The target was a cupin type-1 domain-containing protein.

Target sequence: MRLRHNADRPDEADVYVRDGGRLNTVNGFKLHALTHLNLAAERGVLHPGAMCVPSWLSCHAIVYATRGDARIQVVENRGRKVFDGRIREGEFIVIPQFYAVVKRAGDQGFEWITFTTSHSPIRSSLAGRNSVLKAMPEEVVMNAYNISCREAHQLRWNREHDSLIMPPRRQQQYEGGRAAQ

Starting minibinder: SKYKEVYFIVKDRKFRLILFAEFIKSSDLEEIKKLLQAMLNYIMGKEIDFDIEIEEDEDGKLKLNVKEN

This is the structural model for those sequences.
């Protein structure tokens, strides 16, 4: 059972990850002047180095950075990367529906608010408890990616209990310091 | 470029906005303006009617004009 949480209180978050951050629906108290607009709002917090896993929405969104900064990567719905840059406090990014987004917080963390064109946005992800890959039959994943049963099992279940937010301690480091080519 | 950086000023505050030009030409343009309008009201803490126009010139550059009515 999922309980609605107040966006201003971490213990009432829709998604909460210790040492990673939270996602909250913004309640009508702070948005009462906007309730007639048929949109939804979400406030996000990422601790330093935390990441939102690849996910997408069923509607358009605008993201406004309220504190800190993040590296944001955006992939269009046909699989091409269309953005890879930093969004800092005071900046906006418009995310078209079905574009996949990854956010990774900088050293000061990252906080934002999102407004969406649907009052009931649907989020899908490639990782974690609600991953589309977890829901697929293992044989389908094996054949779709031409991988072993063991590899398909790992893709589907390695993060089975994780939410949309990954704290830095659960991330593998990119091998920095590679020689220039 | 697959995205455009647009800058505008509201109440002496400068904002940078990332738009994806290919997608903005669709019938969804008015929905995007509604999102920006709503977000600006949230940021300013009150309802302000903004006149928001997003245009593409013949060179493919996006222009975003935000003016308080």
């Amino acid at each position: 059972m999922r309980l609605r949480h107040n966006a201003d209180r971490p213990d009432e978050a829709d998604v909460y990850v210790r040492d990673g951050g939270r996602l909250n629906t913004v309640n009508g108290f702070k948005l009462h002047a906007l309730t007639h607009l048929n949109l939804a709002a979400e406030r996000g917090v990422l601790h330093p180095g935390a990441m939102c896993v690849p996910s997408w929405l069923s509607c358009h969104a605008i993201v406004y950075a309220t504190r800190g900064d993040a590296r944001i990567q955006v992939v269009e719905n046909r699989g091409r990367k269309v953005f890879d840059g930093r969004i800092r406090e005071g900046e906006f990014i418009v995310i078209p529906q079905f574009y996949a987004v990854v956010k990774r917080a900088g050293d000061q963390g990252f906080e934002w608010i999102t407004f969406t064109t649907s009052h009931s946005p649907i989020r899908s992800s490639l990782a974690g408890r609600n991953s589309v890959l977890k829901a697929m039959p293992e044989e389908v994943v094996m054949n779709a990616y031409n991988i072993s049963c063991r590899e398909a099992h790992q893709l589907r279940w390695n993060r089975e209990h994780d939410s949309l937010i990954m704290p830095p301690r659960r991330q593998q480091q990119y091998e920095g310091g590679r020689a220039a080519q | 470029s697959k995205y455009k950086e647009v800058y505008f000023i509201v109440k002496d505050r400068k904002f940078r906005l990332i738009l994806f030009a290919e997608f903005i030409k669709s019938s969804d343009l008015e929905e995007i303006k509604k999102l920006l309008q709503a977000m600006l009201n949230y940021i300013m803490g009150k309802e302000i009617d903004f006149d928001i126009e997003i245009e593409e010139d013949e060179d493919g550059k996006l222009k975003l004009n935000v003016k308080e009515n």

All structures and binding outcomes described here were computed, not measured.

The first variant combined R13L and A38V. Binder R13, on the second strand, hydrogen-bonded to target Y64, while A38, on the second helix, rested against target F115. The pair was predicted to diminish binding sharply, and the binder could no longer be placed reliably. A lost hydrogen bond or crowding by the branched valine could have been responsible, but the effects were not separable.

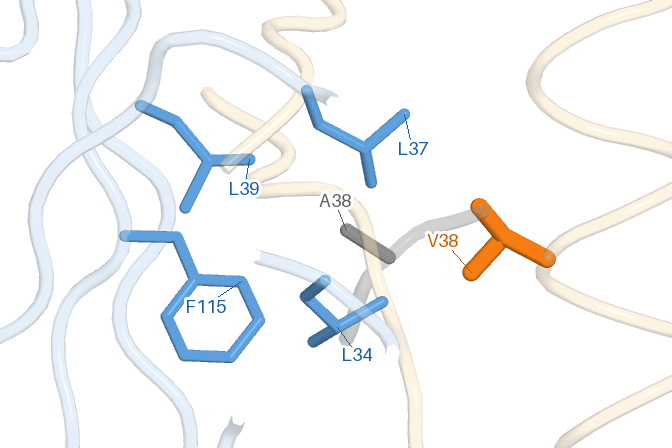
A38V overlaid on the earlier pose near target L34, L37, L39 and F115, with the old side chain gray, the new one orange and target residues blue. Only one of the repeated predictions is pictured each time, with dashes for its possible hydrogen bonds; the description keeps to bonds found in a majority of the models.

Next came I18A with L36E, again on the starting design. Binder I18 lay against target F83 and I93, its backbone hydrogen-bonded to F92 and V94; the binder's helical L36 touched target I62 and F92. Predicted binding was greatly diminished, and no dependable pose emerged. Both removing hydrophobic bulk and putting a carboxylate against nonpolar side chains were plausible costs.

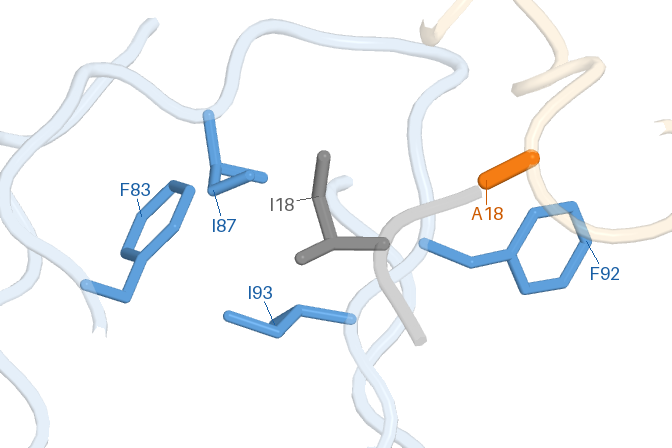
I18A overlaid on the earlier pose, beside target F83, I87, F92 and I93.

L35I changed a leucine of the second helix that spanned target H60, A61, I62, F115, T116 and T117. Predicted binding was essentially unchanged, so the starting design remained the incumbent. Isoleucine reached only target A61, I62 and T117, suggesting that this site tolerated a less extensive hydrophobic fit.

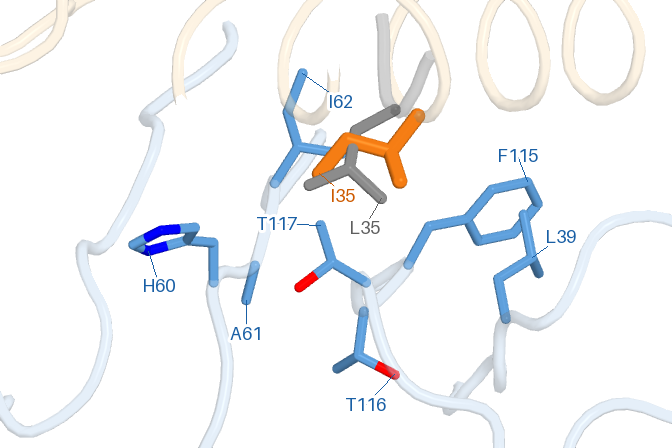
L35I among target H60, A61, I62, F115, T116 and T117.

I18F replaced the strand isoleucine that sat against target F83 and I93. This change was predicted to boost binding, and the variant became the incumbent. Phenylalanine preserved those contacts and the backbone pairing while also reaching target I87, probably filling the hydrophobic patch more completely. Elsewhere, binder Y3 gained packing against target V82 and I93 and a hydrogen bond to the V94 backbone, which may also have helped. Binder R13 lost its bond to target Y64, and binder F20 left target V74 and F83.

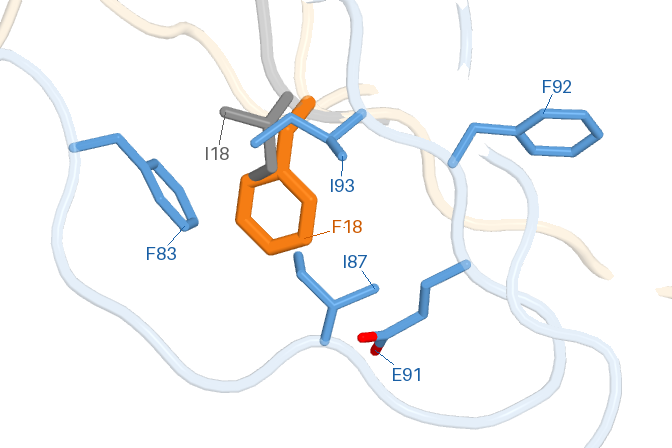
I18F with target F83, I87, E91, F92 and I93.

With F18 in place, F15Y and L36Y were introduced together. Binder F15 contacted target Y64 and F92, and binder L36 bridged target I62 and F92. The prediction was for severely diminished binding. Y15 kept the same partners as phenylalanine, whereas Y36 retained only target I62. A bulky, hydroxyl-bearing ring may have fitted poorly at position 36, although a penalty from the new hydroxyl at 15 could not be excluded.

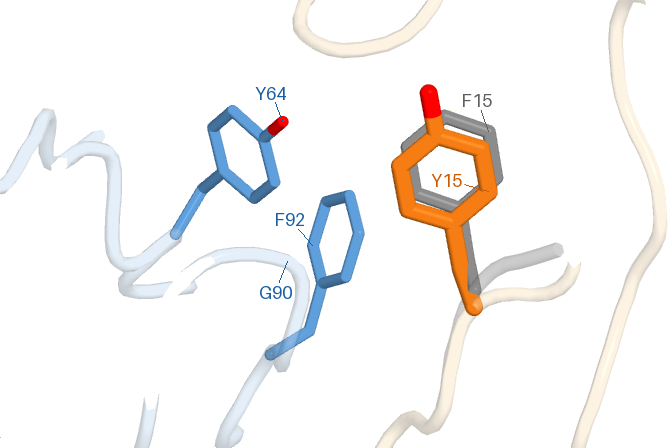
F15Y beside target Y64, G90 and F92.

M39K and L40Y altered neighbors on the second helix. Binder M39 extended across target Y64, F92, I113, T114 and F115, while binder L40 only grazed target F92. Together they were predicted to diminish binding greatly, leaving no trustworthy arrangement of the complex. Burying a lysine charge in that largely nonpolar patch seemed the likeliest cause, but the tyrosine may have contributed.

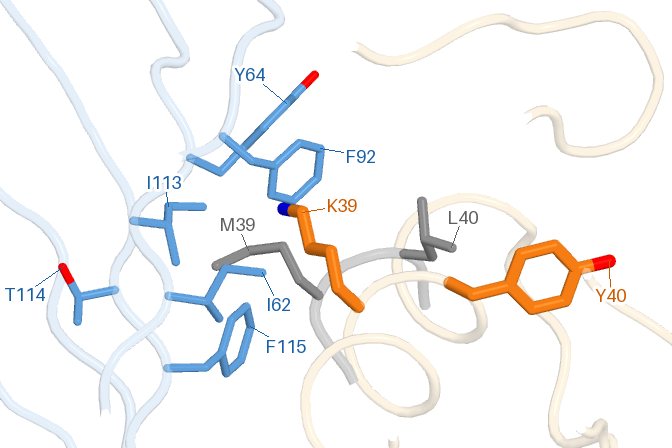
M39K and L40Y with target I62, Y64, F92, I113, T114 and F115.

Another variant paired F8M with F18L. Binder F8, on the first strand, touched target F92, and binder F18 covered target F83, I87 and I93. Modelled binding was diminished, and both phenylalanines stayed. M8 still met target F92; L18 kept the backbone pairing but fell short of target I87. That agreed with the idea that reach mattered at 18, though losing the ring at 8 could also have had a cost.

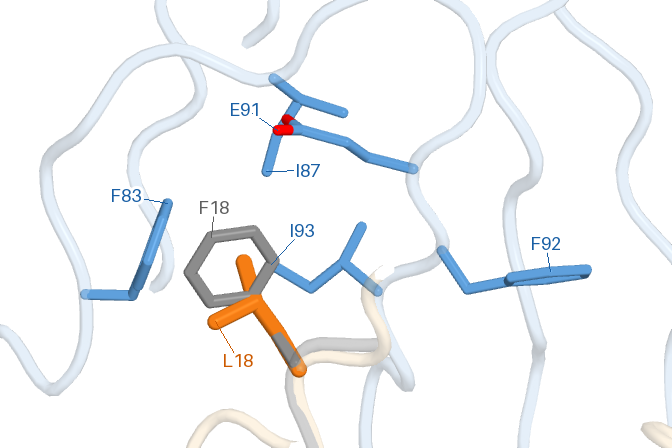
F18L against target F83, I87, E91, F92 and I93.

K2F changed a loop lysine near the binder's N-terminus that leaned on target V82. It was predicted to diminish binding by a wide margin. The phenylalanine found no stable partner, the binder shifted, and neighboring Y3 lost its packing with target V82 and I93 and its hydrogen bond to the V94 backbone. The damage therefore seemed partly indirect, arising from the displacement of Y3.

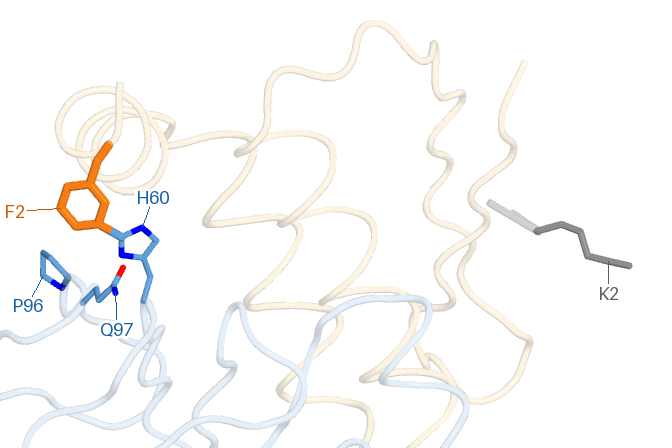
K2F near target H60, P96 and Q97, with the old binder superimposed on the new pose.

L17F and F20L both lay on the second strand. In the incumbent, L17 touched target F92, and F20 sat against target P96 and Y99. The combination was predicted to boost binding and was carried forward alongside F18. F17 contacted target V94 as well as F92, while L20 settled against target V82 and Y99. Binder R16 gained a backbone hydrogen bond to target G90, which binder F15 now touched too, although binder K2 left target V82. Longer strand pairing and wider coverage at 17 may have explained the gain, but neither change could be credited alone.

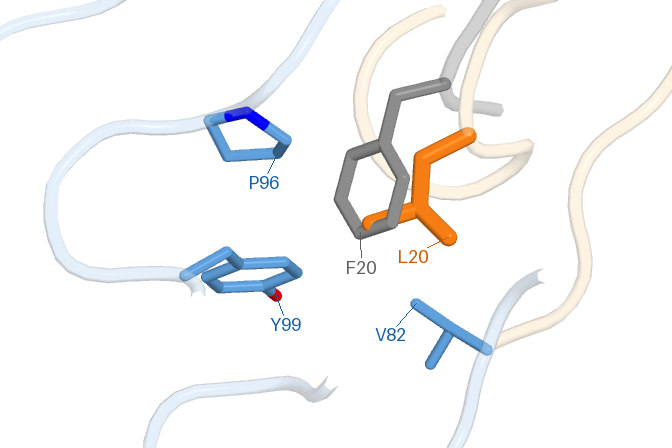
F20L beside target V82, P96 and Y99.

On this new incumbent, A38L and I43Y changed the second helix, where A38 met target F115 and I43 met target Y64 and F92. Computed binding was strongly diminished. L38 added contact with target L39, but Y43 had no steady partner, and the bond between binder R16 and target G90 disappeared. The larger residues may have reseated the helix at the expense of the strand pairing.

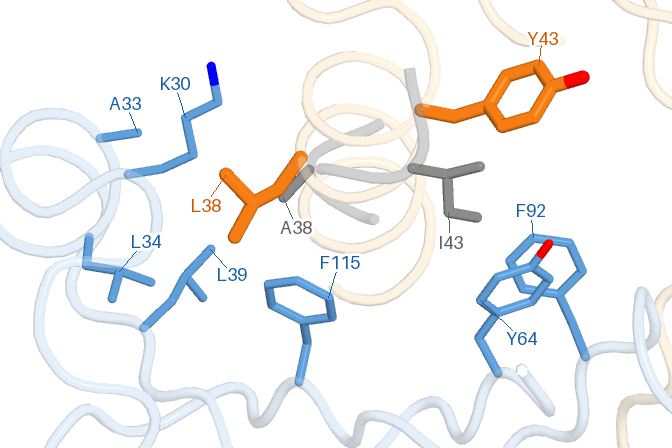
A38L and I43Y with target L34, L39, Y64, F92 and F115.

L35M revisited the binder leucine lying across target H60 to I62 and F115 to T117. The change was predicted neither to boost nor to diminish binding appreciably, and leucine stayed. Methionine kept all those partners except target F115. As with isoleucine, a nonpolar side chain of similar size appeared sufficient.

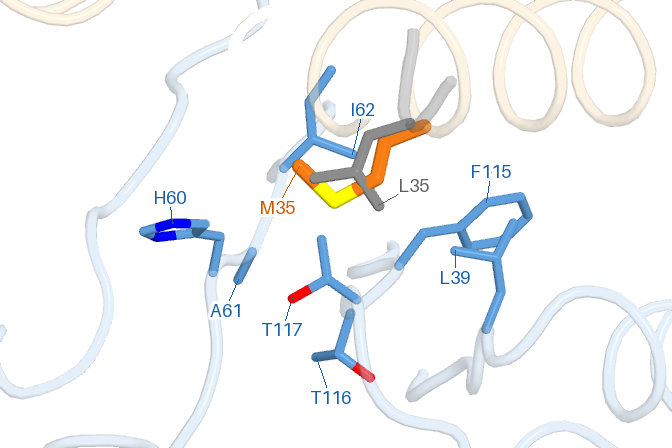
L35M among target H60, A61, I62, F115, T116 and T117.

M39F replaced the binder methionine that by then touched target I62, Y64, F92, I113, T114 and F115. It was predicted to diminish binding. The ring contacted only target Y64 and F92, and binder F15 lost its packing against target Y64, G90 and F92. Hydrophobicity alone was apparently insufficient here; the flexible methionine probably followed a surface that a rigid ring could not.

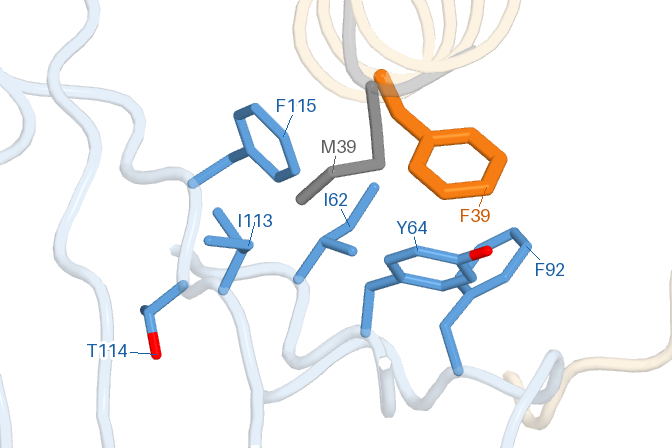
M39F with target I62, Y64, F92, I113, T114 and F115.

Y3D changed the first-strand tyrosine that lay against target V82, F83, I93 and V94 and hydrogen-bonded to the V94 backbone. Predicted binding diminished steeply. Aspartate made no lasting target contact, and the bond from binder R16 to target G90 was lost. A short, charged side chain presumably could neither cover that hydrophobic surface nor replace the tyrosine's hydrogen bond.

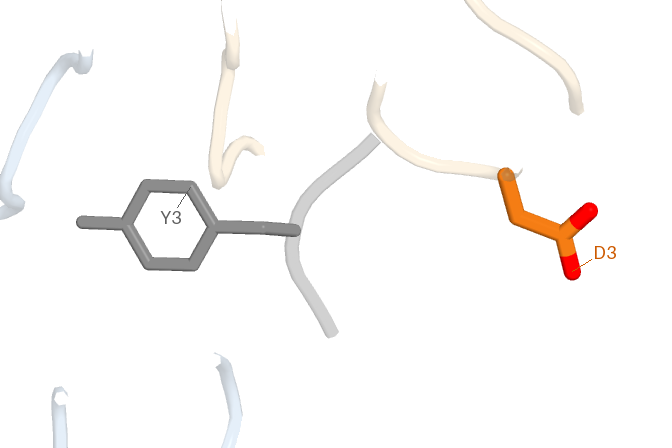
Y3D with the old binder superimposed on the new pose and no target residue near enough to draw.

Y3L was then combined with L36F, changing that same tyrosine and the binder leucine against target I62 and F92. This variant was predicted to diminish binding heavily. Yet L3 still touched target V82, F83 and I93 and formed a backbone hydrogen bond with V82, while binder F36 kept the leucine's partners and added target V94. These local contacts did not explain so large a drop. Loss of the tyrosine's hydrogen bond, or of the contacts from binder F15 and R16 to target G90, may have mattered.

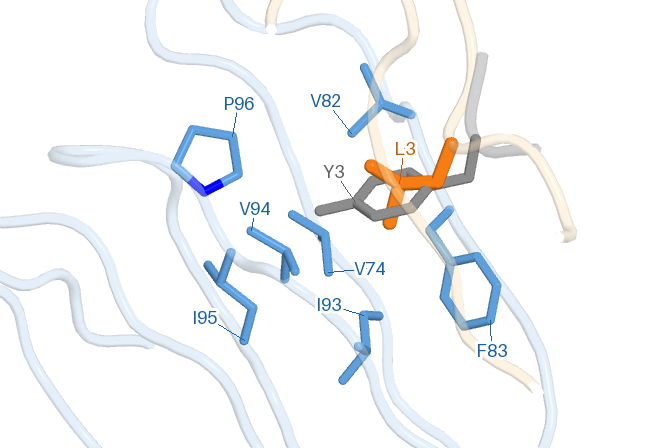
Y3L near target V82, F83, I93 and V94.

F18W enlarged the binder ring that rested on target F83, I87, E91 and I93. Predicted binding held about level, and the incumbent was kept. Tryptophan no longer touched target E91 but preserved the other contacts and the backbone pairing. Once an aromatic ring reached target I87, extra bulk seemed to add nothing.

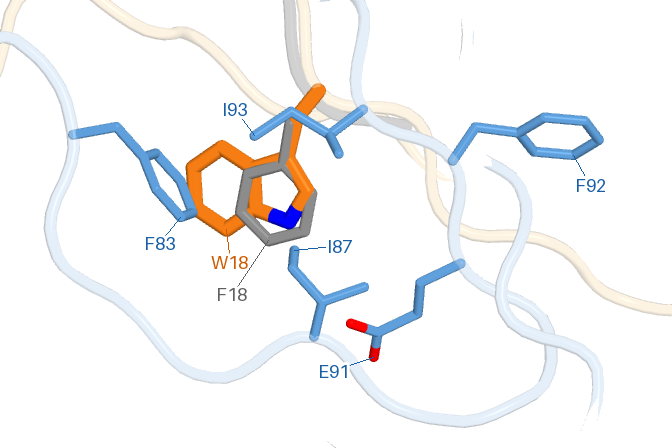
F18W with target F83, I87, E91, F92 and I93.

The best design overall carried L17F, I18F and F20L. Together these were predicted to boost binding greatly over the starting design, with a confidently modelled interface.

Final sequence: SKYKEVYFIVKDRKFRFFLLAEFIKSSDLEEIKKLLQAMLNYIMGKEIDFDIEIEEDEDGKLKLNVKEN

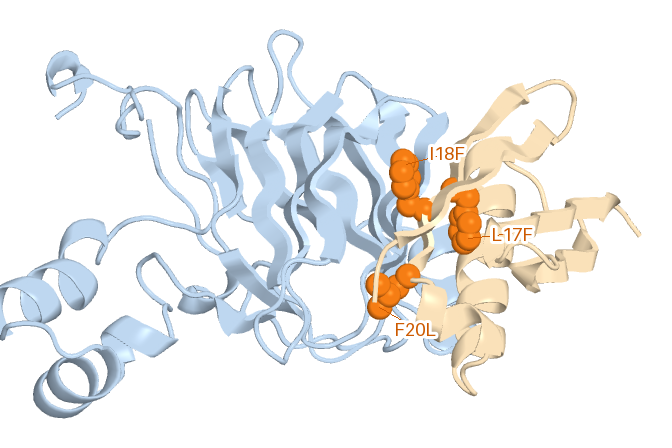
The final complex, with the target pale blue, the binder pale orange and the side chains from L17F, I18F and F20L as orange spheres.

The predictions favored a binder that paired a strand with the target and covered the hydrophobic surfaces on either side. The backbones of binder R16 and F18 bonded to target G90, F92 and V94, and R16 also formed a salt bridge with target E91. On one side, binder position 18 did best with an aromatic ring reaching target I87, and position 3 with a tyrosine that both packed and hydrogen-bonded. F17 and L20 were favored as a pair along the strand. On the other side, binder F15 and the second helix covered target I62, Y64, F92 and F115. There, binder position 35 accepted leucine, isoleucine or methionine, while 39 did best with flexible methionine.

The predictions argued against charged residues facing these nonpolar patches and against phenylalanine at binder position 2 or 39. They also favored leaving binder L36, A38 and I43 as compact aliphatic residues, although those positions were only ever changed together with another.